# Side-chain changes in a nanobody modelled against a DUF1801 protein

The target was a bacterial DUF1801 domain-containing protein, or possibly one domain of it. Its site was a mostly helical surface near the N-terminus, mixing charged and hydrophobic side chains. All structures and effects described here were predictions of a structural model and remain untested by experiment.

Target sequence: MTTDAVAALLEDIRVLGENQHQLVQTVRMHLCHLFPAIKEEVKYGGIVFSQDGPFCGVYAYTQHVSVELSQGAKIRDAWGFLQGSGQFRRHLKLRCMADVAQQHLDDYLLLAYQATKH

Starting nanobody: QVQLQESGGGLVQAGGSLRLSCAASGRTSSIGAMGWFRQAPGKEREFVAAISRSGRITKYVDSVKGRFTISRDNSKNTVYLEMNSLKPEDTAVYYCGALLIGVTSPKRASEYAYWGQGTQVTVSS

The predicted pose of the binder on its target:
């Protein structure tokens, strides 16, 4: 699962910030739990996650971690946490660990996967 | 074991420039991020700059932002600190440090596994 490229990216994120590193690792853990066959690949400065094709990615920035949902525009956003206005992609912004539960990360990850199957 | 050797220090007038080097030897594959710290007489060793293992992520203390640049050349196992627009308050012994892979908190001196012997930088007015 973890490749040399993912391990190298995680070392970069450690220097970027402890909070960002913890959030990225938490997102990875949630994805592996929800999708046991999930694959990771470093792309675009983050980690792209694939099961039967790519459906989301996680990206660390100086003030937050973004979870991008490849077909997030198809998700009926009941909780209102999706950001972005493009044709396909939406994202969640996670600033602290509490955001993982408060922004319904697991629910959005499941919806993001389902959105790629239509 | 990892050994770190700093070089490039010296005496320079205010407004001048210096480039410090830190050559790593030994089991360098275990090294993650690297950093520069400095210590003026009677003061604690303070964080100056850090660079990730890949060289892509850098951090600086606010007082040196825009004046100092950290970089690394992994083919030479060497980290650099280019110091421009030097001020008398930059006078200190500069130490290179190395974190092991997997260690977080590049600003905390206590987390560093290896240190060089230091190189003196003196900035006169």
């Amino acid at each position: 699962m973890t490749t040399d490229a993912v391990a190298a990216l995680l070392e970069d994120i450690r220097v970027l910030g402890e909070n960002q590193h913890q959030l990225v690792q938490t997102v990875r853990m949630h994805l592996c739990h929800l999708f046991p066959a999930i694959k990771e690949e470093v792309k675009y400065g983050g980690i792209v996650f694939s099961q039967d094709g790519p459906f989301c990615g996680v990206y660390a920035y100086t003030q937050h971690v973004s979870v991008e949902l490849s077909q997030g525009a198809k998700i009926r956003d009941a909780w209102g946490f999706l950001q972005g206005s493009g044709q396909f992609r939406r994202h969640l912004k996670l600033r602290c660990m509490a955001d993982v539960a408060q922004q319904h990360l697991d629910d959005y990850l499941l919806l993001a996967y389902q959105a790629t199957k239509h | 074991q990892v050994q770190l050797q700093e070089s490039g220090g010296g005496l320079v007038q205010a407004g001048g420039s210096l480039r410090l080097s830190c050559a790593a030897s030994g089991r360098t594959s275990s090294i993650g991020a690297m950093g520069w710290f400095r210590q003026a007489p009677g003061k604690e060793r303070e964080f100056v700059a850090a660079i990730s293992r890949s060289g892509r992520i850098t951090k600086y203390v606010d007082s040196v932002k825009g004046r100092f640049t950290i970089s690394r050349d992994n083919s030479k196992n060497t980290v650099y600190l280019e110091m421009n627009s030097l001020k008398p308050e930059d006078t200190a012994v500069y130490y290179c440090g190395a974190l092991l892979i997997g260690v977080t908190s590049p600003k905390r001196a206590s987390e560093y596994a290896y240190w060089g012997q230091g190189t003196q930088v003196t900035v006169s007015s």

Residues were numbered sequentially along each chain, not by an antibody scheme. The starting nanobody met target D12, V15 and L16 with its CDR2 loop, and target E11, R14, V15 and E18 with CDR3. Each mutant was made from, and compared with, the best nanobody so far, called the working design.

## T104->R

When binding was assessed, T104->R was predicted to bind far less strongly than the working design. The CDR3 threonine had hydrogen-bonded to target R14 and rested against E18. The mutant could not be placed reliably, perhaps because a long, positive arginine crowded or repelled R14.

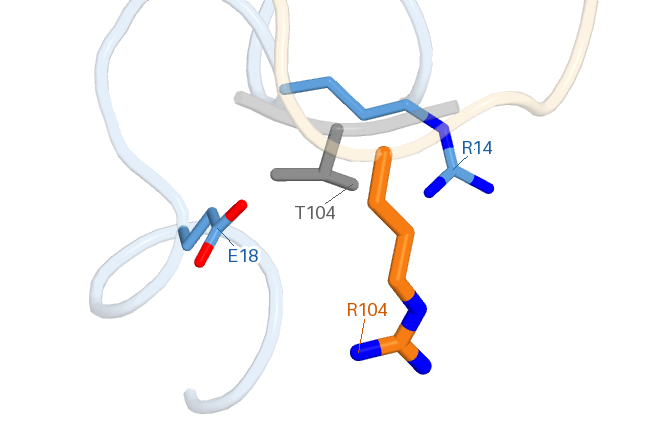
T104->R near target R14 and E18, with the old side chain gray, the new one orange and target residues blue. These views use one predicted model apiece and draw its polar contacts as dashes; a bond that most other predictions lack is treated as absent in the text.

## S54->T, I101->L and P106->V

Predicted affinity was much lower with S54->T, I101->L and P106->V. In CDR2, S54 had hydrogen-bonded to target D12, while I101 and P106 in CDR3 had touched target E11 and V15, respectively. No dependable complex emerged to explain why these modest changes fared poorly together.

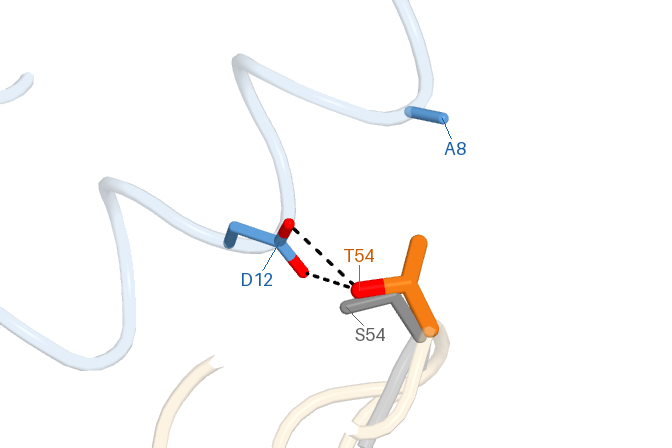
S54->T beside target A8 and D12.

## R56->H

The binder with R56->H was expected to underperform the working design badly. R56, in CDR2, had only grazed target D12, yet the mutant's position became uncertain. Losing a positive charge near that aspartate may have mattered more than the slight contact suggested.

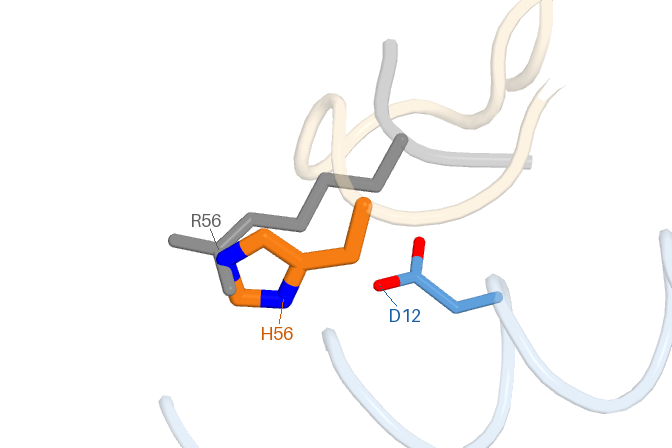
R56->H beside target D12.

## R56->H, I101->L and S105->P

Together, R56->H, I101->L and S105->P seemed to hurt modelled binding severely, leaving no trustworthy arrangement. Proline removed the CDR3 hydroxyl that had bonded to target E18, but R56->H had done comparable damage alone, so the other changes could not be judged.

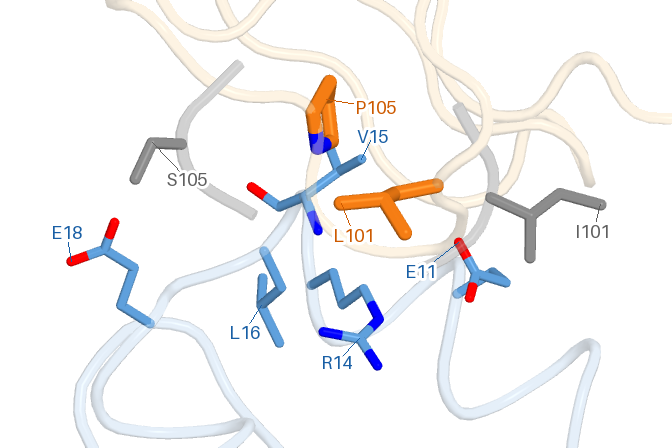
I101->L and S105->P, overlaid on the earlier pose, near target E11, V15 and E18.

## S52->H, I57->N and T104->H

The mutant with S52->H, I57->N and T104->H was predicted to bind far more weakly. In CDR2, S52 had hydrogen-bonded to target D12, and I57 had lain against D12, V15 and L16. Bulky rings replacing small hydroxyl residues, or a polar amide facing hydrophobic side chains, could each explain why docking became unreliable.

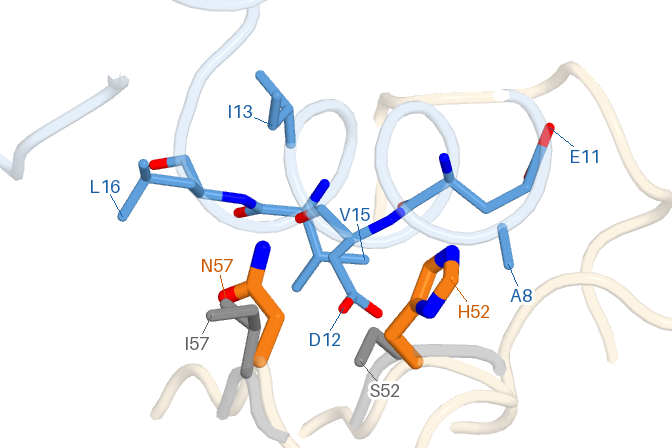
S52->H and I57->N, overlaid on the earlier pose, near target D12, V15 and L16.

## A33->Y, S52->V and P106->W

Computed affinity fell sharply with A33->Y, S52->V and P106->W. All the original residues, including A33 in CDR1, had bordered target V15, and the larger replacements may have overfilled that space. Valine also lacked the hydroxyl for target D12. The model found no convincing fit.

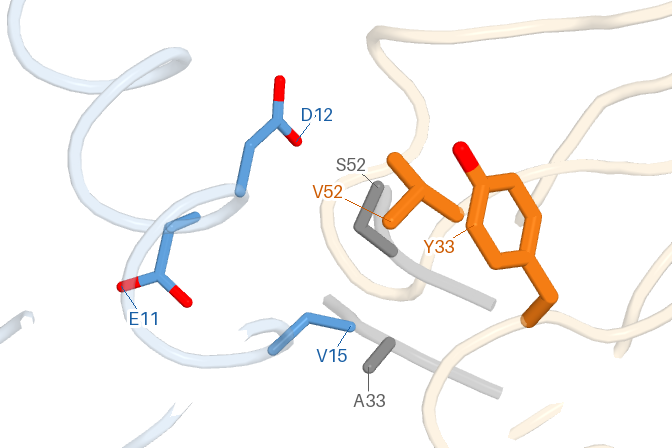
S52->V and A33->Y near target E11, D12 and V15.

## K59->I, G102->W and T104->D

The binder carrying K59->I, G102->W and T104->D fell far short in predicted binding. K59, in CDR2, had bonded to the backbone of target L16, and the CDR3 backbone at G102 to target E11 and R14. No placement was secure. Tryptophan may have obstructed that close approach, or aspartate repelled target E18.

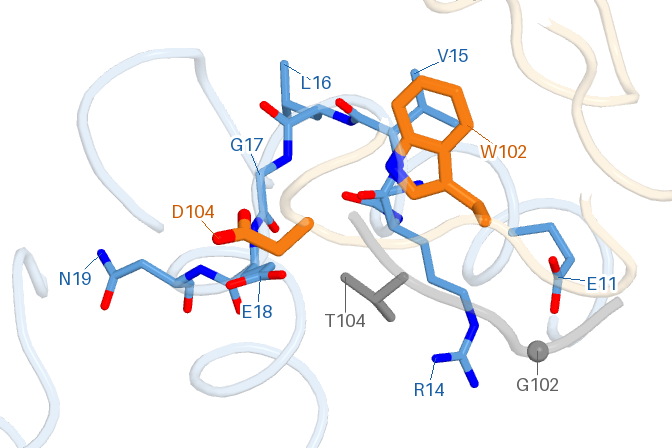
G102->W and T104->D, overlaid on the earlier pose, near target E11, R14 and E18.

## S54->T, K59->M and I101->L

The combination of S54->T, K59->M and I101->L seemed to help modelled binding greatly, and became the working design. T54 kept the hydrogen bond to target D12, added one through backbone and nestled against that residue. M59 gave up lysine's hydrogen bond but lay against target L16 and T62, while L101 still touched E11. Binder A33 settled against target V15, and binder R53 engaged E11 and D12.

The other two changes had fared poorly alongside P106->V, which suggested that a nonpolar methionine suited the L16 surface, although K59->M was never tested alone.

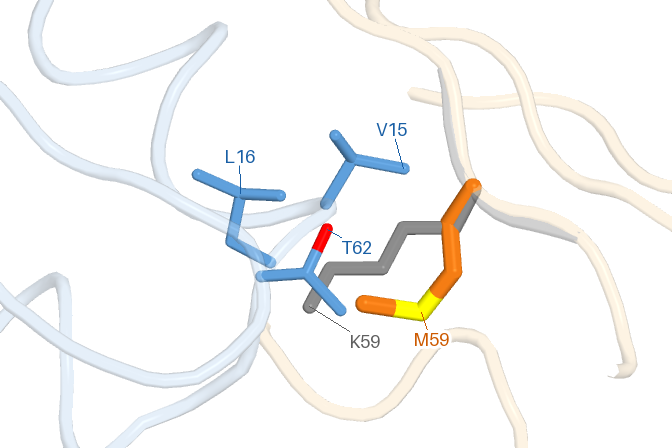
K59->M near target V15, L16 and T62, with the old binder overlaid on the new pose.

## T104->S

T104->S was predicted to bind more strongly and was carried forward. Serine kept the hydrogen bond to target R14, lost contact with G17, and gained side-chain and backbone hydrogen bonds to E18. Removing the methyl group plausibly let the loop sit closer while retaining its hydroxyl.

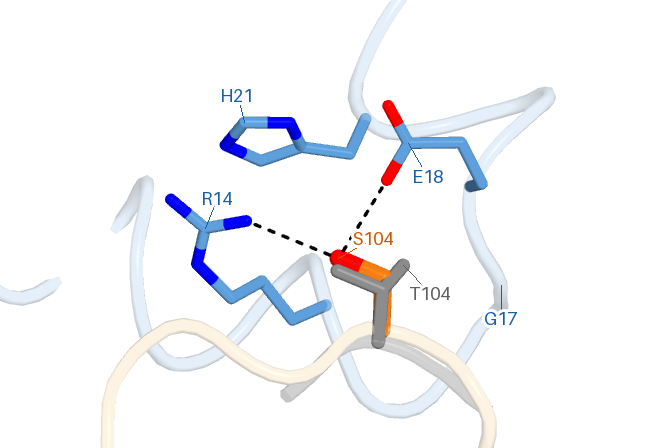
T104->S among target R14, G17, E18 and H21.

## I51->R, R56->Q and I57->F

Expected affinity was far lower with I51->R, R56->Q and I57->F, all in CDR2. I51 had only brushed target V15, but R56 by now formed a salt bridge with D12, and I57 spanned D12, I13, V15 and L16. Glutamine could not supply that charge, and either larger residue may have disturbed the fit, which the model left unresolved.

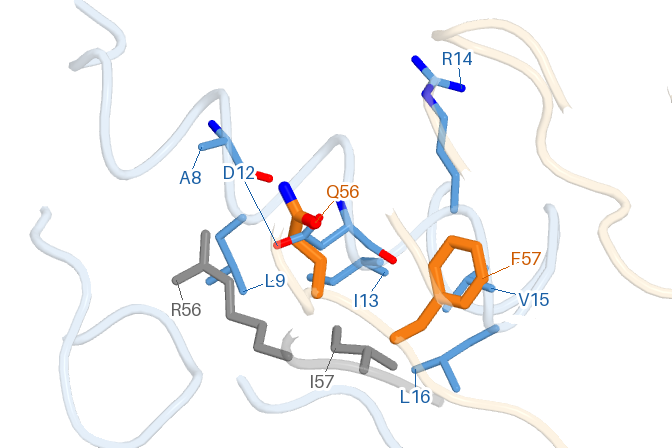
R56->Q and I57->F, overlaid on the earlier pose, near target L9, D12, V15 and L16.

## K107->E

The binder with K107->E roughly matched the working design in predicted binding and was not retained. Neither side chain at this CDR3 position made lasting contact with the target. Elsewhere, M59 gained contact with target V15, and S104 lost its hydrogen bond to R14.

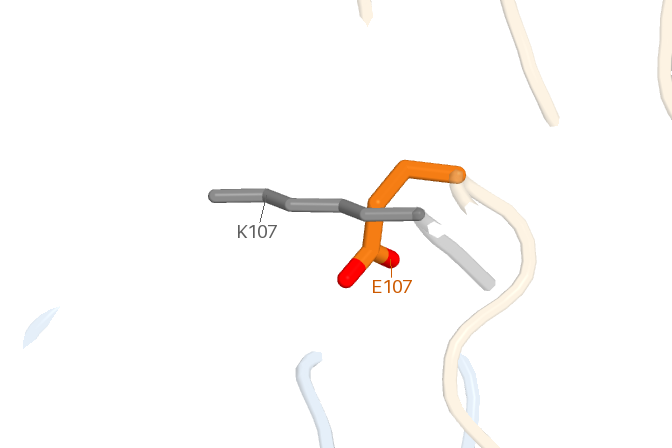
K107->E, with no target residue close enough to be drawn.

## S105->G, P106->V and K107->E

Jointly, S105->G, P106->V and K107->E seemed to help modelled binding, and all entered the working design. Positions 105 and 107 had no persistent target contact before or after, and valine replaced proline against target V15. M59 reached target V15, while S104 let go of R14.

These contacts did not explain the gain, though a more flexible loop might have. P106->V had earlier appeared in a poor mutant, so its effect probably depended on the accompanying residues.

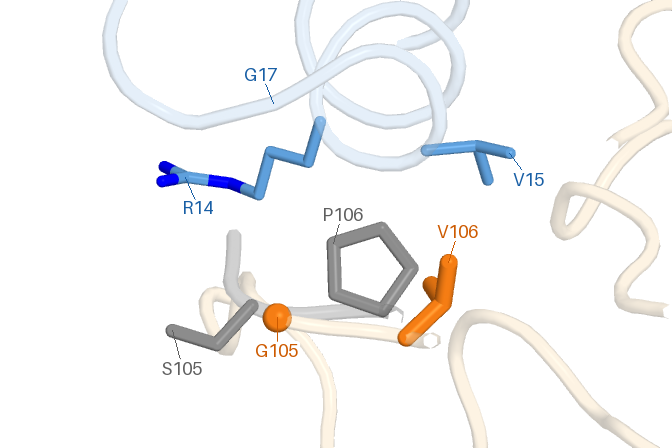
P106->V and S105->G near target R14, V15 and G17.

## G32->I, S52->P and S104->G

The mutant with G32->I, S52->P and S104->G was predicted to bind much less strongly, and docked differently. Position 32 in CDR1 moved from the edge of target E11 to L16, P52 touched D12 without a hydrogen bond, and G104 paired with the backbone of target A60. Losing the hydroxyls that had held D12 and E18 may have released the original arrangement.

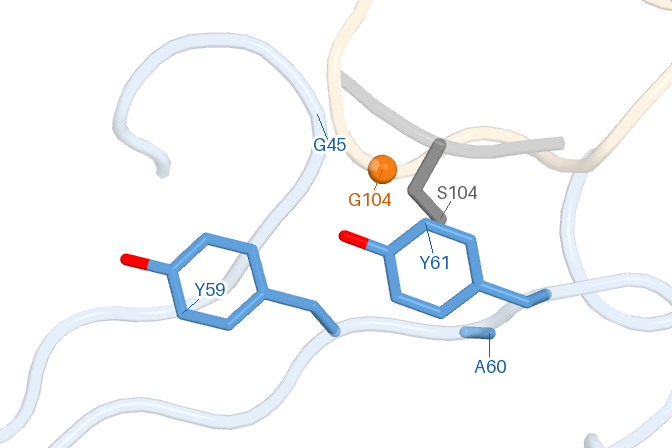
S104->G near target Y59, A60 and Y61, with the old binder overlaid on the new pose.

## T54->L, L101->I and V106->I

Predicted affinity dropped steeply with T54->L, L101->I and V106->I. The isoleucines preserved the contacts with target E11 and V15, but L54 kept only the backbone bond to D12. The lost hydroxyl and snug fit there were the most visible cost, though not an isolated one.

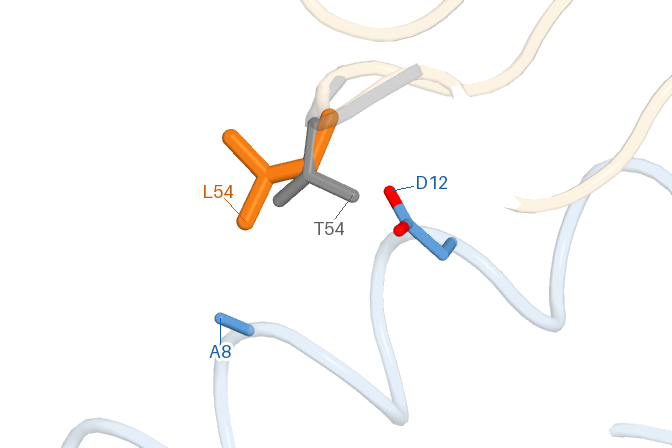
T54->L beside target A8 and D12.

## T54->S, L101->I and S104->T

The binder with T54->S, L101->I and S104->T was expected to trail the working design by a wide margin. These changes restored the starting residues facing target D12, E11 and E18, and the complex became uncertain. M59 was still present, so it evidently could not sustain the interface regardless of these positions.

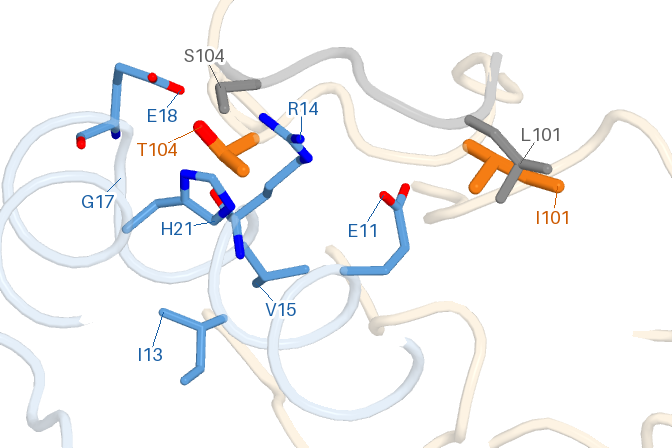
S104->T and L101->I, overlaid on the earlier pose, near target E11, R14 and E18.

## S52->H, L101->R and G102->Q

Combining S52->H, L101->R and G102->Q seemed to hurt modelled binding greatly. The nanobody shifted: H52 lay against target C32 and H33, R101 bonded to H33 through backbone, and Q102 scarcely reached it. The larger side chains probably did not fit against target E11, D12 and R14.

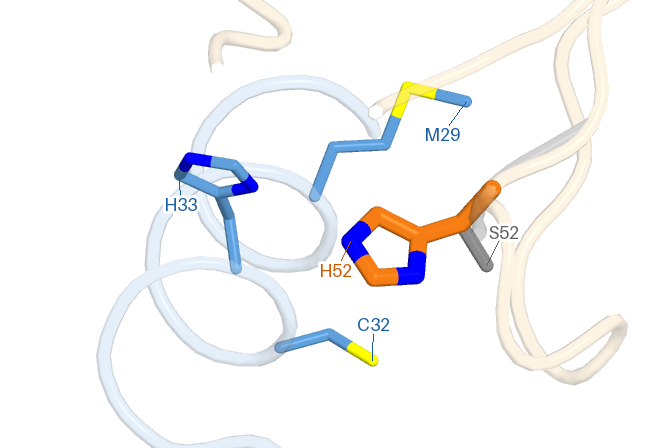
S52->H near target M29, C32 and H33, with the old binder overlaid on the new pose.

## S52->D, I57->L and V106->S

The mutant with S52->D, I57->L and V106->S was predicted to bind far more weakly and had no reliable placement. Aspartate would have set a like charge beside target D12, leucine reshaped the contact with V15 and L16, and serine offered V15 little hydrophobic surface. Any of these could have contributed.

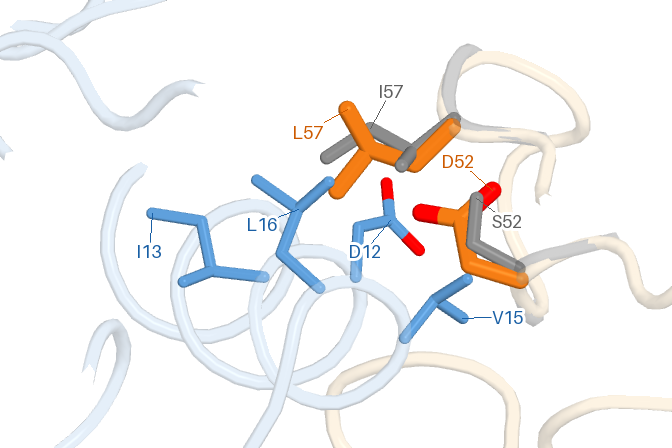
I57->L and S52->D, overlaid on the earlier pose, near target D12, V15 and L16.

## The resulting design and the target's preferences

The best design carried S54->T, K59->M, I101->L, T104->S, S105->G, P106->V and K107->E. It was predicted to bind far better than the starting nanobody, with a confidently modelled interface.

Final nanobody: QVQLQESGGGLVQAGGSLRLSCAASGRTSSIGAMGWFRQAPGKEREFVAAISRTGRITMYVDSVKGRFTISRDNSKNTVYLEMNSLKPEDTAVYYCGALLLGVSGVERASEYAYWGQGTQVTVSS

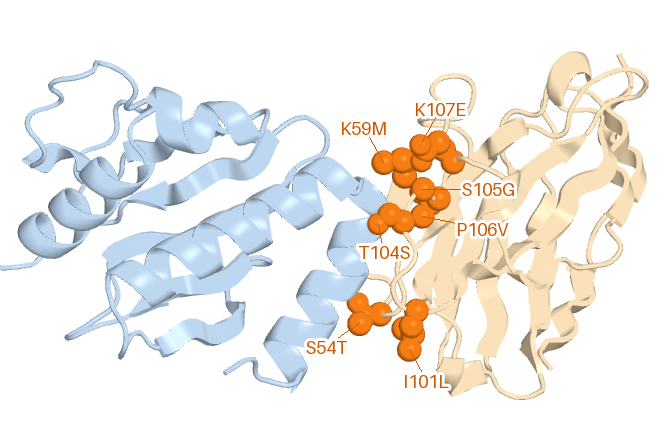
The final complex, with the target pale blue, the binder pale orange and side chains differing from the start as orange spheres.

The predictions favored surrounding target D12 with small hydroxyl residues, S52 and T54, and a positive R56. Target V15 and L16 were best served by moderately sized hydrophobic side chains, with I57 and M59 against both and V106 against V15. In CDR3, the preferred arrangement set L101 against target E11, the backbone of G102 against E11 and R14, and a small serine at 104 against E18.

The predictions argued against losing the arginine at 56, placing bulk at 52, 102 or 104, and putting polar residues at 57 or 106. Only R56->H and the changes at 104 and 107 were tested singly, so the other preferences remained inferences from combinations.